# Reading a toxin's surface through an antibody's loops

## The two sequences and the site

The target is a RelE/ParE family toxin from a type II toxin-antitoxin system of Cyanobacteriota: MSANLPIFLDSRAEEDLDAAAQWYAQQSAELALEFLDAVDAAFGFIAQFSKAGREVADGIRRVLTKKFPFCVYYKVDDGQVVIVAVLHFRRSPEAWQQRLE

The binder is an antibody Fv, a heavy-chain and a light-chain variable domain, and its starting sequence is: VH: QVQLVQSGGGVVQPRRSLRLSCAASGFTFYLYPMHWVRQAPGKGLEWVAVIGGKDGDQYYADSVKGRFTVSRDNSKNTLYLQMNSLRAEDTSVYYCARDYWYVQDEPGGLNLLPTWGQGTLVTVSS VL: QPVLTQPPSASGSPGQRVTISCSGSSSNIGNTDVNWYQQLPGTAPKLLIYSDNARPSGVPDRFSGSKSGTSASLAISGLQSEDEAVYYCAARDRDLKGGVVFGGGTKLTVL

Predicted structure:
Amino acid sequence: MSANLPIFLDSRAEEDLDAAAQWYAQQSAELALEFLDAVDAAFGFIAQFSKAGREVADGIRRVLTKKFPFCVYYKVDDGQVVIVAVLHFRRSPEAWQQRLE
Amino acid sequence: QVQLVQSGGGVVQPRRSLRLSCAASGFTFYLYPMHWVRQAPGKGLEWVAVIGGKDGDQYYADSVKGRFTVSRDNSKNTLYLQMNSLRAEDTSVYYCARDYWYVQDEPGGLNLLPTWGQGTLVTVSS
Amino acid sequence: QPVLTQPPSASGSPGQRVTISCSGSSSNIGNTDVNWYQQLPGTAPKLLIYSDNARPSGVPDRFSGSKSGTSASLAISGLQSEDEAVYYCAARDRDLKGGVVFGGGTKLTVL
Repeated sequence: MSANLPIFLDSRAEEDLDAAAQWYAQQSAELALEFLDAVDAAFGFIAQFSKAGREVADGIRRVLTKKFPFCVYYKVDDGQVVIVAVLHFRRSPEAWQQRLE
Repeated sequence: QVQLVQSGGGVVQPRRSLRLSCAASGFTFYLYPMHWVRQAPGKGLEWVAVIGGKDGDQYYADSVKGRFTVSRDNSKNTLYLQMNSLRAEDTSVYYCARDYWYVQDEPGGLNLLPTWGQGTLVTVSS
Repeated sequence: QPVLTQPPSASGSPGQRVTISCSGSSSNIGNTDVNWYQQLPGTAPKLLIYSDNARPSGVPDRFSGSKSGTSASLAISGLQSEDEAVYYCAARDRDLKGGVVFGGGTKLTVL
């Protein structure tokens, strides 16, 4: 269990995360914290096991968050994990695909 | 740092009961599926049971179904294995191990076990 | 309960390459990821390979995994004395709901 890959969030992924966390916070502060815990756990998993996520396009993989209906989309560039999107699973593929251009 | 520290083993007579504990630290315990895996002396690894993360289901190997119960107390970050009606063939080192979630419609987890407890010996002997 | 088949033992001299086979079926290896574990004497198993052929951080690149059909293989190049251990393959199985099917283990001796 040595060093994990560094994680970098694309600015649009940061916006995704902020928007979702804010939406859950309107329900309750506890729910927002649980959501952020689930996302953080997904990031930790990706940093440690970057090849275990489901490949959804060439070089793009995803993992699911626990309990929350979100997908974390990522790629590995030069030994680094880049989080491309954190989106509700019902969002169309175009939502993250457009960020690859 | 992620740790699983086990306790509760020992020598017991057949048909008696024993409860094993596995204390977790360094991670958000309630999110993770947790497994029990055992190893009889001089033998290989045998999967025993899994309990999903918060509100997750339990699944058991046929050899222990009806006799063993896996449970968790998320407020204490502790995993348990209640072993009833013990038999000589249950003699093993018992390991707890952390898994990861998967697609929501999959039983248990990913079945990827990078983190294990140190093992607890249970001996069932007359 | 389904079982993955491994040779019970393997051996090699320092610097050599050894391979350990793991045979399963379409209910497990043929349709799921294969992981490999190393168990040093007196210790808990340690994850060595995940997703058929990927190494966790900290596992040397002289360990490699591969899969073809319903069989998997672990290769160890540049064999070292500390590689003396028991090696297990593992996979999900359609008939073992929620569980992990392990191979019987291969005891590697370094001569």

Residues are numbered sequentially along each chain. The site on the target combines three kinds of surface. Phe45 and Phe49 offer greasy aromatic contact, Ala38, Ala41 and Ala42 form a small-residue stretch of helix, and Arg54, Lys66 and Lys67 bring positive charge, with Asp37 and Glu34 as nearby acids.

The starting antibody meets Phe45 and Phe49 mainly with heavy-chain Tyr100 and Leu112 and light-chain Tyr50. Heavy-chain Leu31 and Trp101 lie against Lys66. The poses and binding effects described here are all computed, and however plausible they look, they remain predictions rather than measurements.

Each trial is compared with the running best, which changes only when a variant is predicted to beat it.

## The phenylalanine patch and the loops around it

Judge the heavy-chain D55Y/Y100K variant: does predicted binding to the target drop? Yes, it drops by a large margin, and the starting design stays the running best. Tyr100, in CDR-H3, rests on the target's Phe45 and Phe49, while Asp55, in CDR-H2, has no lasting contact. The model finds no dependable placement for the variant. A likely factor is the swap of an aromatic ring for a charged lysine beside two phenylalanines, but the two substitutions come together, so neither can be blamed alone.

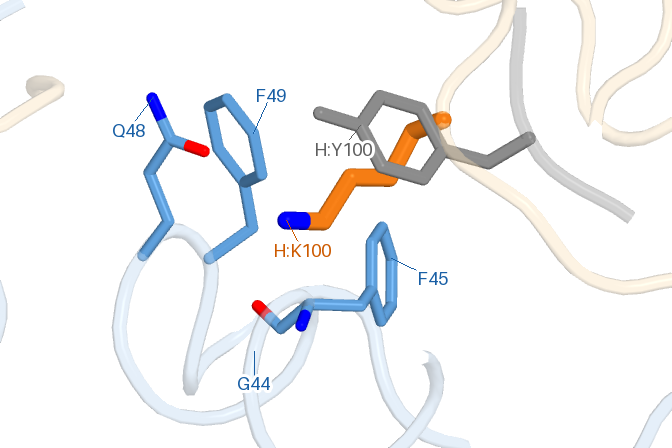
Heavy-chain Y100K laid onto the starting pose, with the old side chain in gray, the new one in orange, and the target's Gly44, Phe45, Gln48 and Phe49 in blue. Throughout, dashed lines are the polar contacts of just the one model drawn; a bond that most other predictions lack is treated as absent in the text.

Hypothetically, would heavy-chain K54R make this binder worse at binding the target or better? Worse, by prediction, and the running best is unchanged. Lys54, in CDR-H2, forms a salt bridge with the target's Glu34, though it also sits near the like-charged Lys67. Arginine keeps the positive charge, so charge alone doesn't account for the loss. With no trustworthy pose for the variant, the contacts leave the cause open.

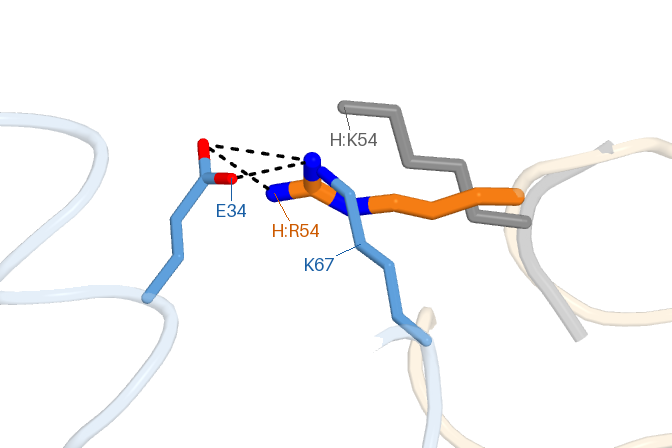
Heavy-chain K54R, shown with the target's Glu34 and Lys67.

Does heavy-chain Y32L improve complementarity at the interface with the target? No, predicted binding worsens greatly, and the substitution is not kept. Tyr32, in CDR-H1, makes only a glancing contact with the target's Ala41, so the size of the loss is surprising. Leucine is greasy too, but it lacks the aromatic ring and the polar hydroxyl, and one or both may matter here. The variant has no reliable pose to show which.

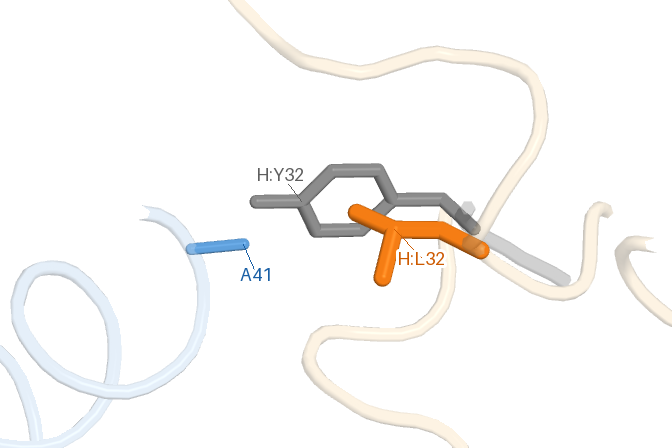
Heavy-chain Y32L laid onto the starting pose, beside the target's Ala41.

Judge the heavy-chain P114R variant: does predicted binding to the target drop? No, it holds about steady, and the starting design remains the running best. Pro114 lies late in CDR-H3, against the target's Phe49. Arginine rests on that same phenylalanine. The preserved contact probably explains why a compact, uncharged residue can give way to a long, charged one at so little predicted cost.

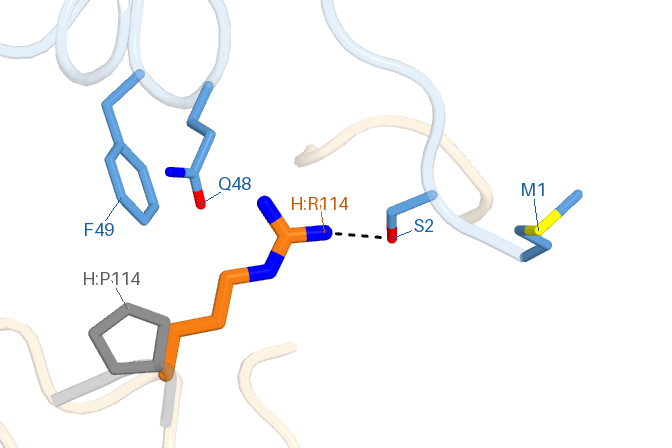
Heavy-chain P114R, near the target's Met1, Ser2, Gln48 and Phe49.

Hypothetically, would heavy-chain L112A with light-chain Y50L make this binder worse at binding the target or better? Far worse, according to the model, so neither substitution is carried forward. Leu112, in CDR-H3, covers Phe45 and Phe49. Light-chain Tyr50, a framework residue, lies against Phe49, Lys51 and Ala52, and its side chain hydrogen-bonds to the backbone of Ser50 and Lys51. Alanine offers less greasy surface and leucine cannot make those hydrogen bonds, so both changes plausibly hurt. The trial cannot divide the loss between them.

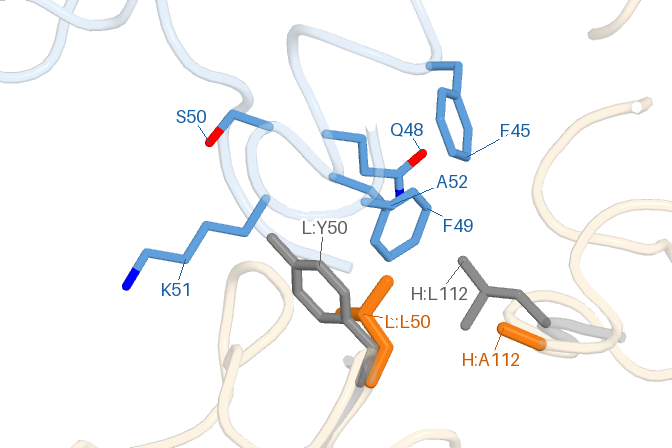
Heavy-chain L112A and light-chain Y50L laid onto the starting pose, with the target's Phe45, Gln48, Phe49, Ser50, Lys51 and Ala52.

## The alanine helix and the Lys66 edge

Does heavy-chain L31W improve complementarity at the interface with the target? Yes, predicted binding improves greatly, and L31W joins the running best. In CDR-H1, Leu31 touches the target's Asp37 and Lys66; Trp31 keeps Lys66 and trades Asp37 for Ala41. Elsewhere, heavy-chain Trp101 reaches Leu64 and Thr65, Tyr102 reaches Ala42, and Lys54 no longer crowds Lys67. Light-chain Ser57 loses its hydrogen bond to the backbone of Ala3. Tryptophan's broad aromatic surface probably suits this mix of small residues and lysine better than leucine does.

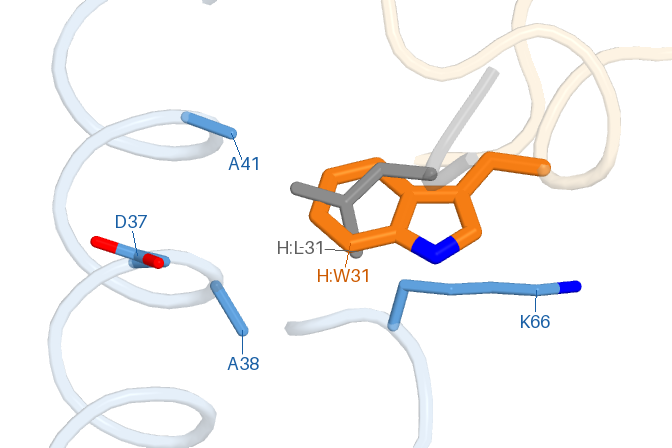
Heavy-chain L31W, with the target's Asp37, Ala38, Ala41 and Lys66.

Judge the heavy-chain G108D variant: does predicted binding to the target drop? Yes, it drops, and the running best keeps its glycine. Position 108, in CDR-H3, has no steady contact with the target either before or after the change. The one listed difference is a gain, as Trp31 now touches Asp37. The contacts therefore don't explain the loss. One possibility is that the loop needs glycine's flexibility to hold its shape.

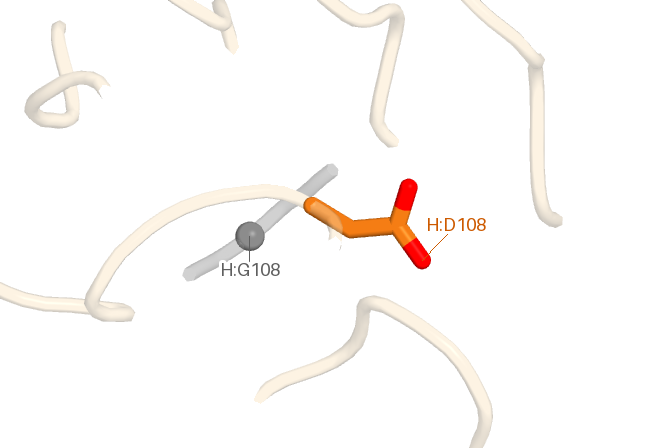
Heavy-chain G108D, with the earlier binder laid onto the new pose and no target residue close enough to be drawn.

Hypothetically, would heavy-chain W101K/Q104D make this binder worse at binding the target or better? Better, by prediction, and both substitutions enter the running best. Trp101 had rested on the target's Leu64, Thr65 and Lys66; Lys101 instead makes a hydrogen bond to Lys66 through its own backbone. Gln104 had grazed Leu64, and Asp104 grazes both Leu64 and Arg54, where its negative charge may help.

Around them, Trp31 gains a backbone hydrogen bond to Lys66, Tyr102 gives up Ala41 for Lys66, and Val103 reaches Gly53. The credit belongs to the pair, since neither change is tested alone.

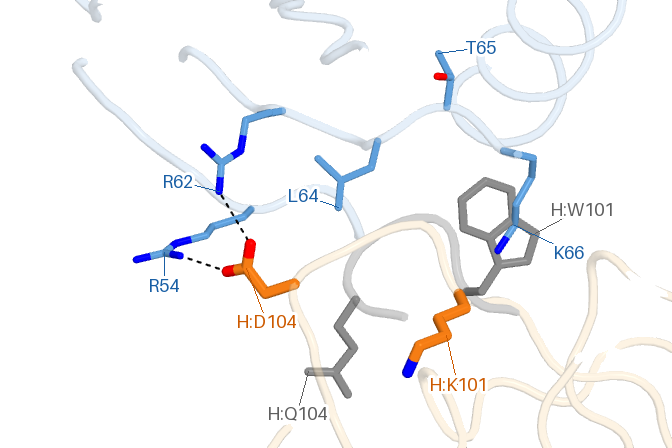
Heavy-chain W101K/Q104D, with the target's Arg54, Arg62, Leu64, Thr65 and Lys66.

## The light-chain tyrosine and the CDR-H3 glycine

Does heavy-chain Y100V with light-chain Y50I improve complementarity at the interface with the target? No, predicted binding worsens by a wide margin, and the running best stands. Both tyrosines lie against Phe49; Tyr100 also covers Phe45, and light-chain Tyr50 hydrogen-bonds to the backbone of Ser50 and Lys51. Valine and isoleucine are greasy but have neither a ring nor a hydroxyl, which probably matters. The variant has no firm pose, and the joint change hides each residue's share.

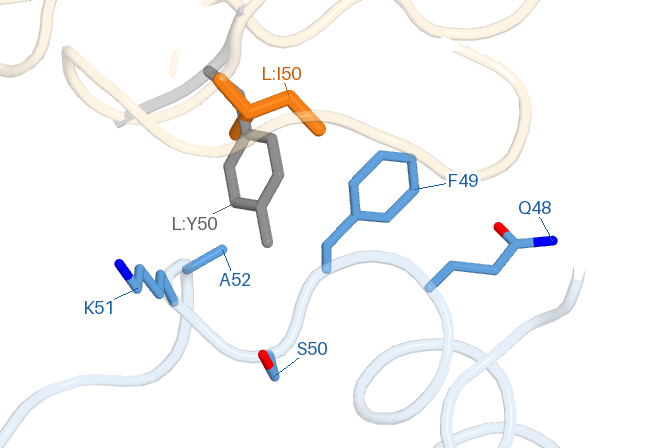
Light-chain Y50I laid onto the earlier pose, with the target's Gln48, Phe49, Ser50, Lys51 and Ala52.

Judge the heavy-chain G108D variant, now on the newer background: does predicted binding to the target drop? Yes, it drops again, and glycine stays. Position 108 still has no steady target contact with either residue. Meanwhile Trp31 gains Asp37, Tyr32 gains Lys66 and Tyr102 gains Ala41. Those extra contacts don't rescue the variant, and they don't explain its loss. A cost within the loop itself remains a reasonable guess.

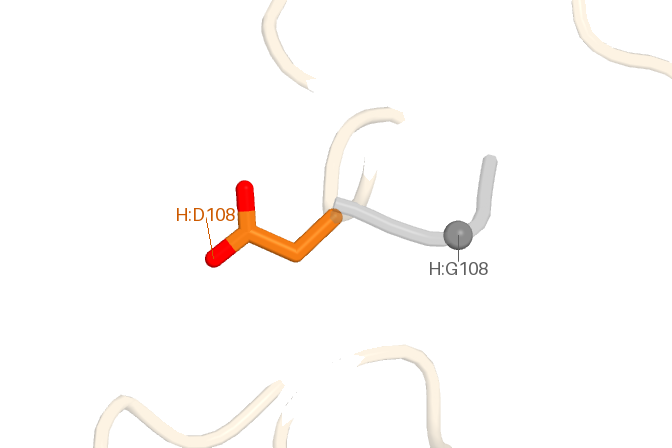
Heavy-chain G108D on the newer background, with no target residue close enough to be drawn.

Hypothetically, would light-chain Y50Q make this binder worse at binding the target or better? Much worse, the model predicts, and Tyr50 is retained. This substitution stands alone, so here the loss does belong to position 50. Tyrosine covers Phe49, Lys51 and Ala52 while hydrogen-bonding to the backbone of Ser50 and Lys51. Glutamine is polar enough to form hydrogen bonds but has no aromatic ring, which suggests that polarity without the ring is not enough.

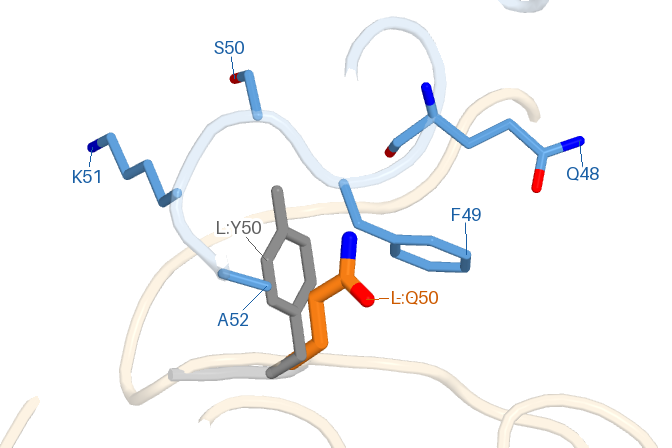
Light-chain Y50Q laid onto the earlier pose, with the target's Gln48, Phe49, Ser50, Lys51 and Ala52.

## CDR-H1 and the rim of CDR-H3

Does heavy-chain P33D improve complementarity at the interface with the target? Yes, predicted binding improves, and P33D joins the running best. Neither Pro33 nor Asp33, in CDR-H1, has a steady contact with the target. Nearby, Tyr32 now lies on Lys66 and Tyr102 on Ala41, while Trp31 loses its backbone hydrogen bond to Lys66 and heavy-chain Leu110 loses Phe45. With gains and losses so mixed, the contacts don't settle why the variant does better.

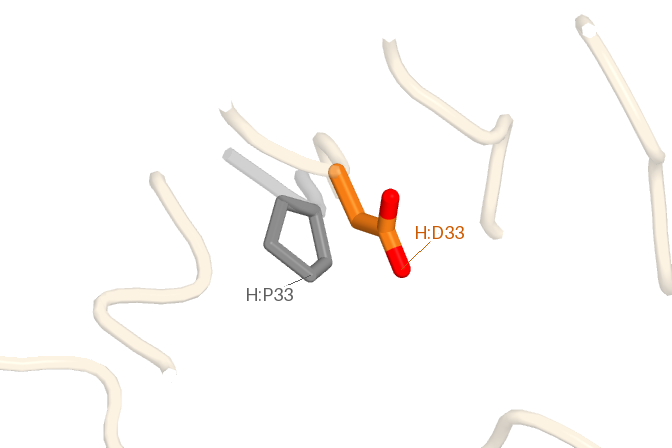
Heavy-chain P33D, with no target residue close enough to be drawn.

Judge the heavy-chain V103R/P114R variant: does predicted binding to the target drop? Yes, it drops heavily, and neither substitution is kept. On paper the contacts grow: Arg103 keeps Gly53 and Arg54 and adds a hydrogen bond to the backbone of Ala52, Arg114 keeps Phe49 and adds one to Gln48, and Asp104 reaches Leu64. P114R alone was nearly neutral on the starting design, so suspicion falls on V103R, which may set one arginine against another at the target's Arg54. The changed background keeps that tentative.

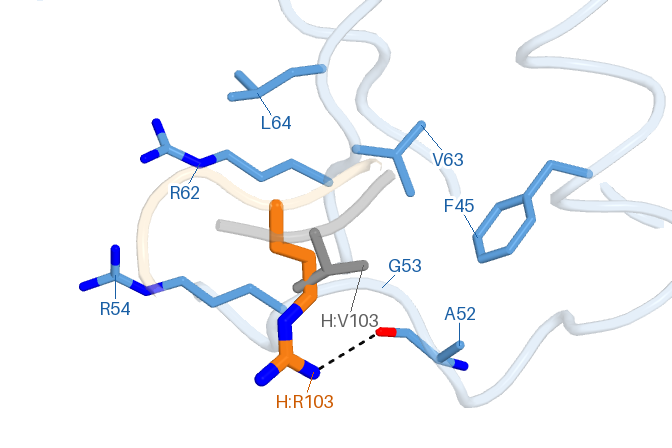
Heavy-chain V103R, with the target's Phe45, Ala52, Gly53, Arg54, Arg62, Val63 and Leu64.

Hypothetically, would heavy-chain Y32N/D105G make this binder worse at binding the target or better? Far worse, by prediction, so the running best is unchanged. Tyr32 lies against the target's Lys66, and the smaller, non-aromatic asparagine loses that contact. Position 105, in CDR-H3, has no steady contact with either residue. Trp31 gains Lys67 and Asp104 gains Leu64, without visible benefit. The lost ring is a plausible cause, but D105G may contribute.

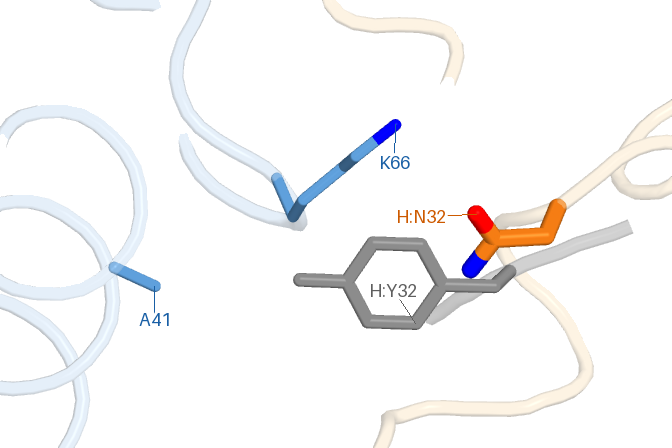
Heavy-chain Y32N, with the target's Ala41 and Lys66.

Does heavy-chain P114T improve complementarity at the interface with the target? No, predicted binding is about unchanged, and proline stays. Thr114 rests on Phe49 just as Pro114 does, and Trp31 picks up Ala41. As with arginine on the starting design, keeping some contact with Phe49 seems to be enough here.

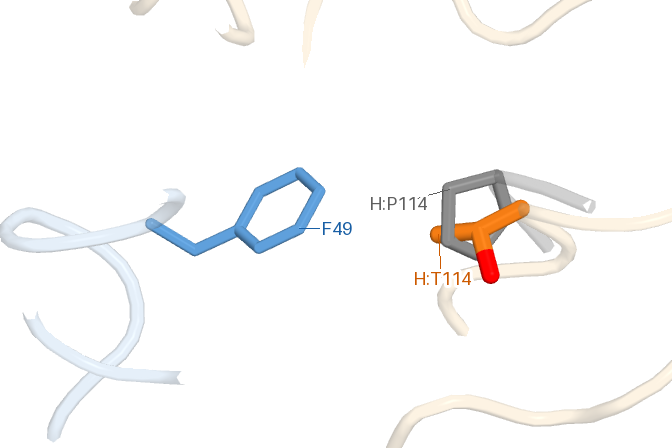
Heavy-chain P114T, beside the target's Phe49.

Judge the heavy-chain W31F variant: does predicted binding to the target drop? Yes, it drops, and tryptophan stays. Phe31 keeps Asp37, Ala38 and Lys66 and even adds Ala41, while Thr28 gains a hydrogen bond to Asp37 and Tyr30 reaches Lys67. A longer contact list thus accompanies weaker predicted binding. Phenylalanine's smaller aromatic surface is the likeliest reason.

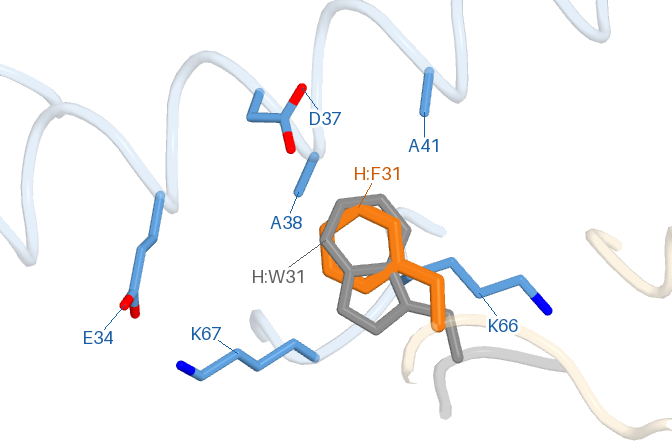
Heavy-chain W31F, with the target's Glu34, Asp37, Ala38, Ala41, Lys66 and Lys67.

## The design that comes out ahead

The overall best carries heavy-chain L31W, P33D, W101K and Q104D, and is predicted to bind far better than the start: VH: QVQLVQSGGGVVQPRRSLRLSCAASGFTFYWYDMHWVRQAPGKGLEWVAVIGGKDGDQYYADSVKGRFTVSRDNSKNTLYLQMNSLRAEDTSVYYCARDYKYVDDEPGGLNLLPTWGQGTLVTVSS VL: QPVLTQPPSASGSPGQRVTISCSGSSSNIGNTDVNWYQQLPGTAPKLLIYSDNARPSGVPDRFSGSKSGTSASLAISGLQSEDEAVYYCAARDRDLKGGVVFGGGTKLTVL

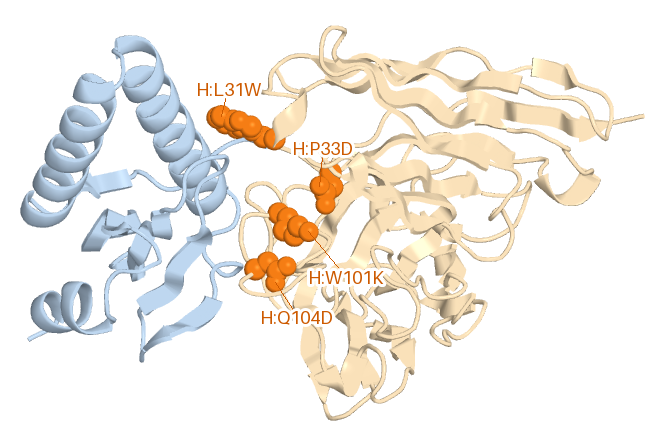
The whole final complex, with the target in pale blue, the binder in pale orange, and the side chains that differ from the start as orange spheres.

## What this target wants from a binder

The predictions favor aromatic side chains at a few key positions. Light-chain Tyr50 has the clearest case: glutamine alone is costly, and leucine and isoleucine fail in combined trials. It pairs a ring against Phe49 with hydrogen bonds to the backbone of Ser50 and Lys51. Heavy-chain Tyr100 and Leu112 also cover Phe45 and Phe49 and look worth keeping, though both were tested only alongside other changes.

At the alanine helix and Lys66, heavy-chain position 31 favors a large aromatic: tryptophan is predicted to beat both leucine and phenylalanine. Tyr32 beside it also seems to need its ring, since leucine alone is costly and asparagine fails alongside D105G.

Charge calls for care. Lys101 and Asp104 help as a pair, and Asp33 helps without touching the target. Lys54 was preferred over arginine on the starting design. An arginine at position 103, near the target's Arg54, is best avoided, though that evidence comes from a double change.

Position 114 is forgiving as long as something rests on Phe49, whereas Gly108 is best left alone despite touching nothing. Above all, a longer list of contacts doesn't guarantee better predicted binding: V103R/P114R and W31F both gain contacts and still fall behind.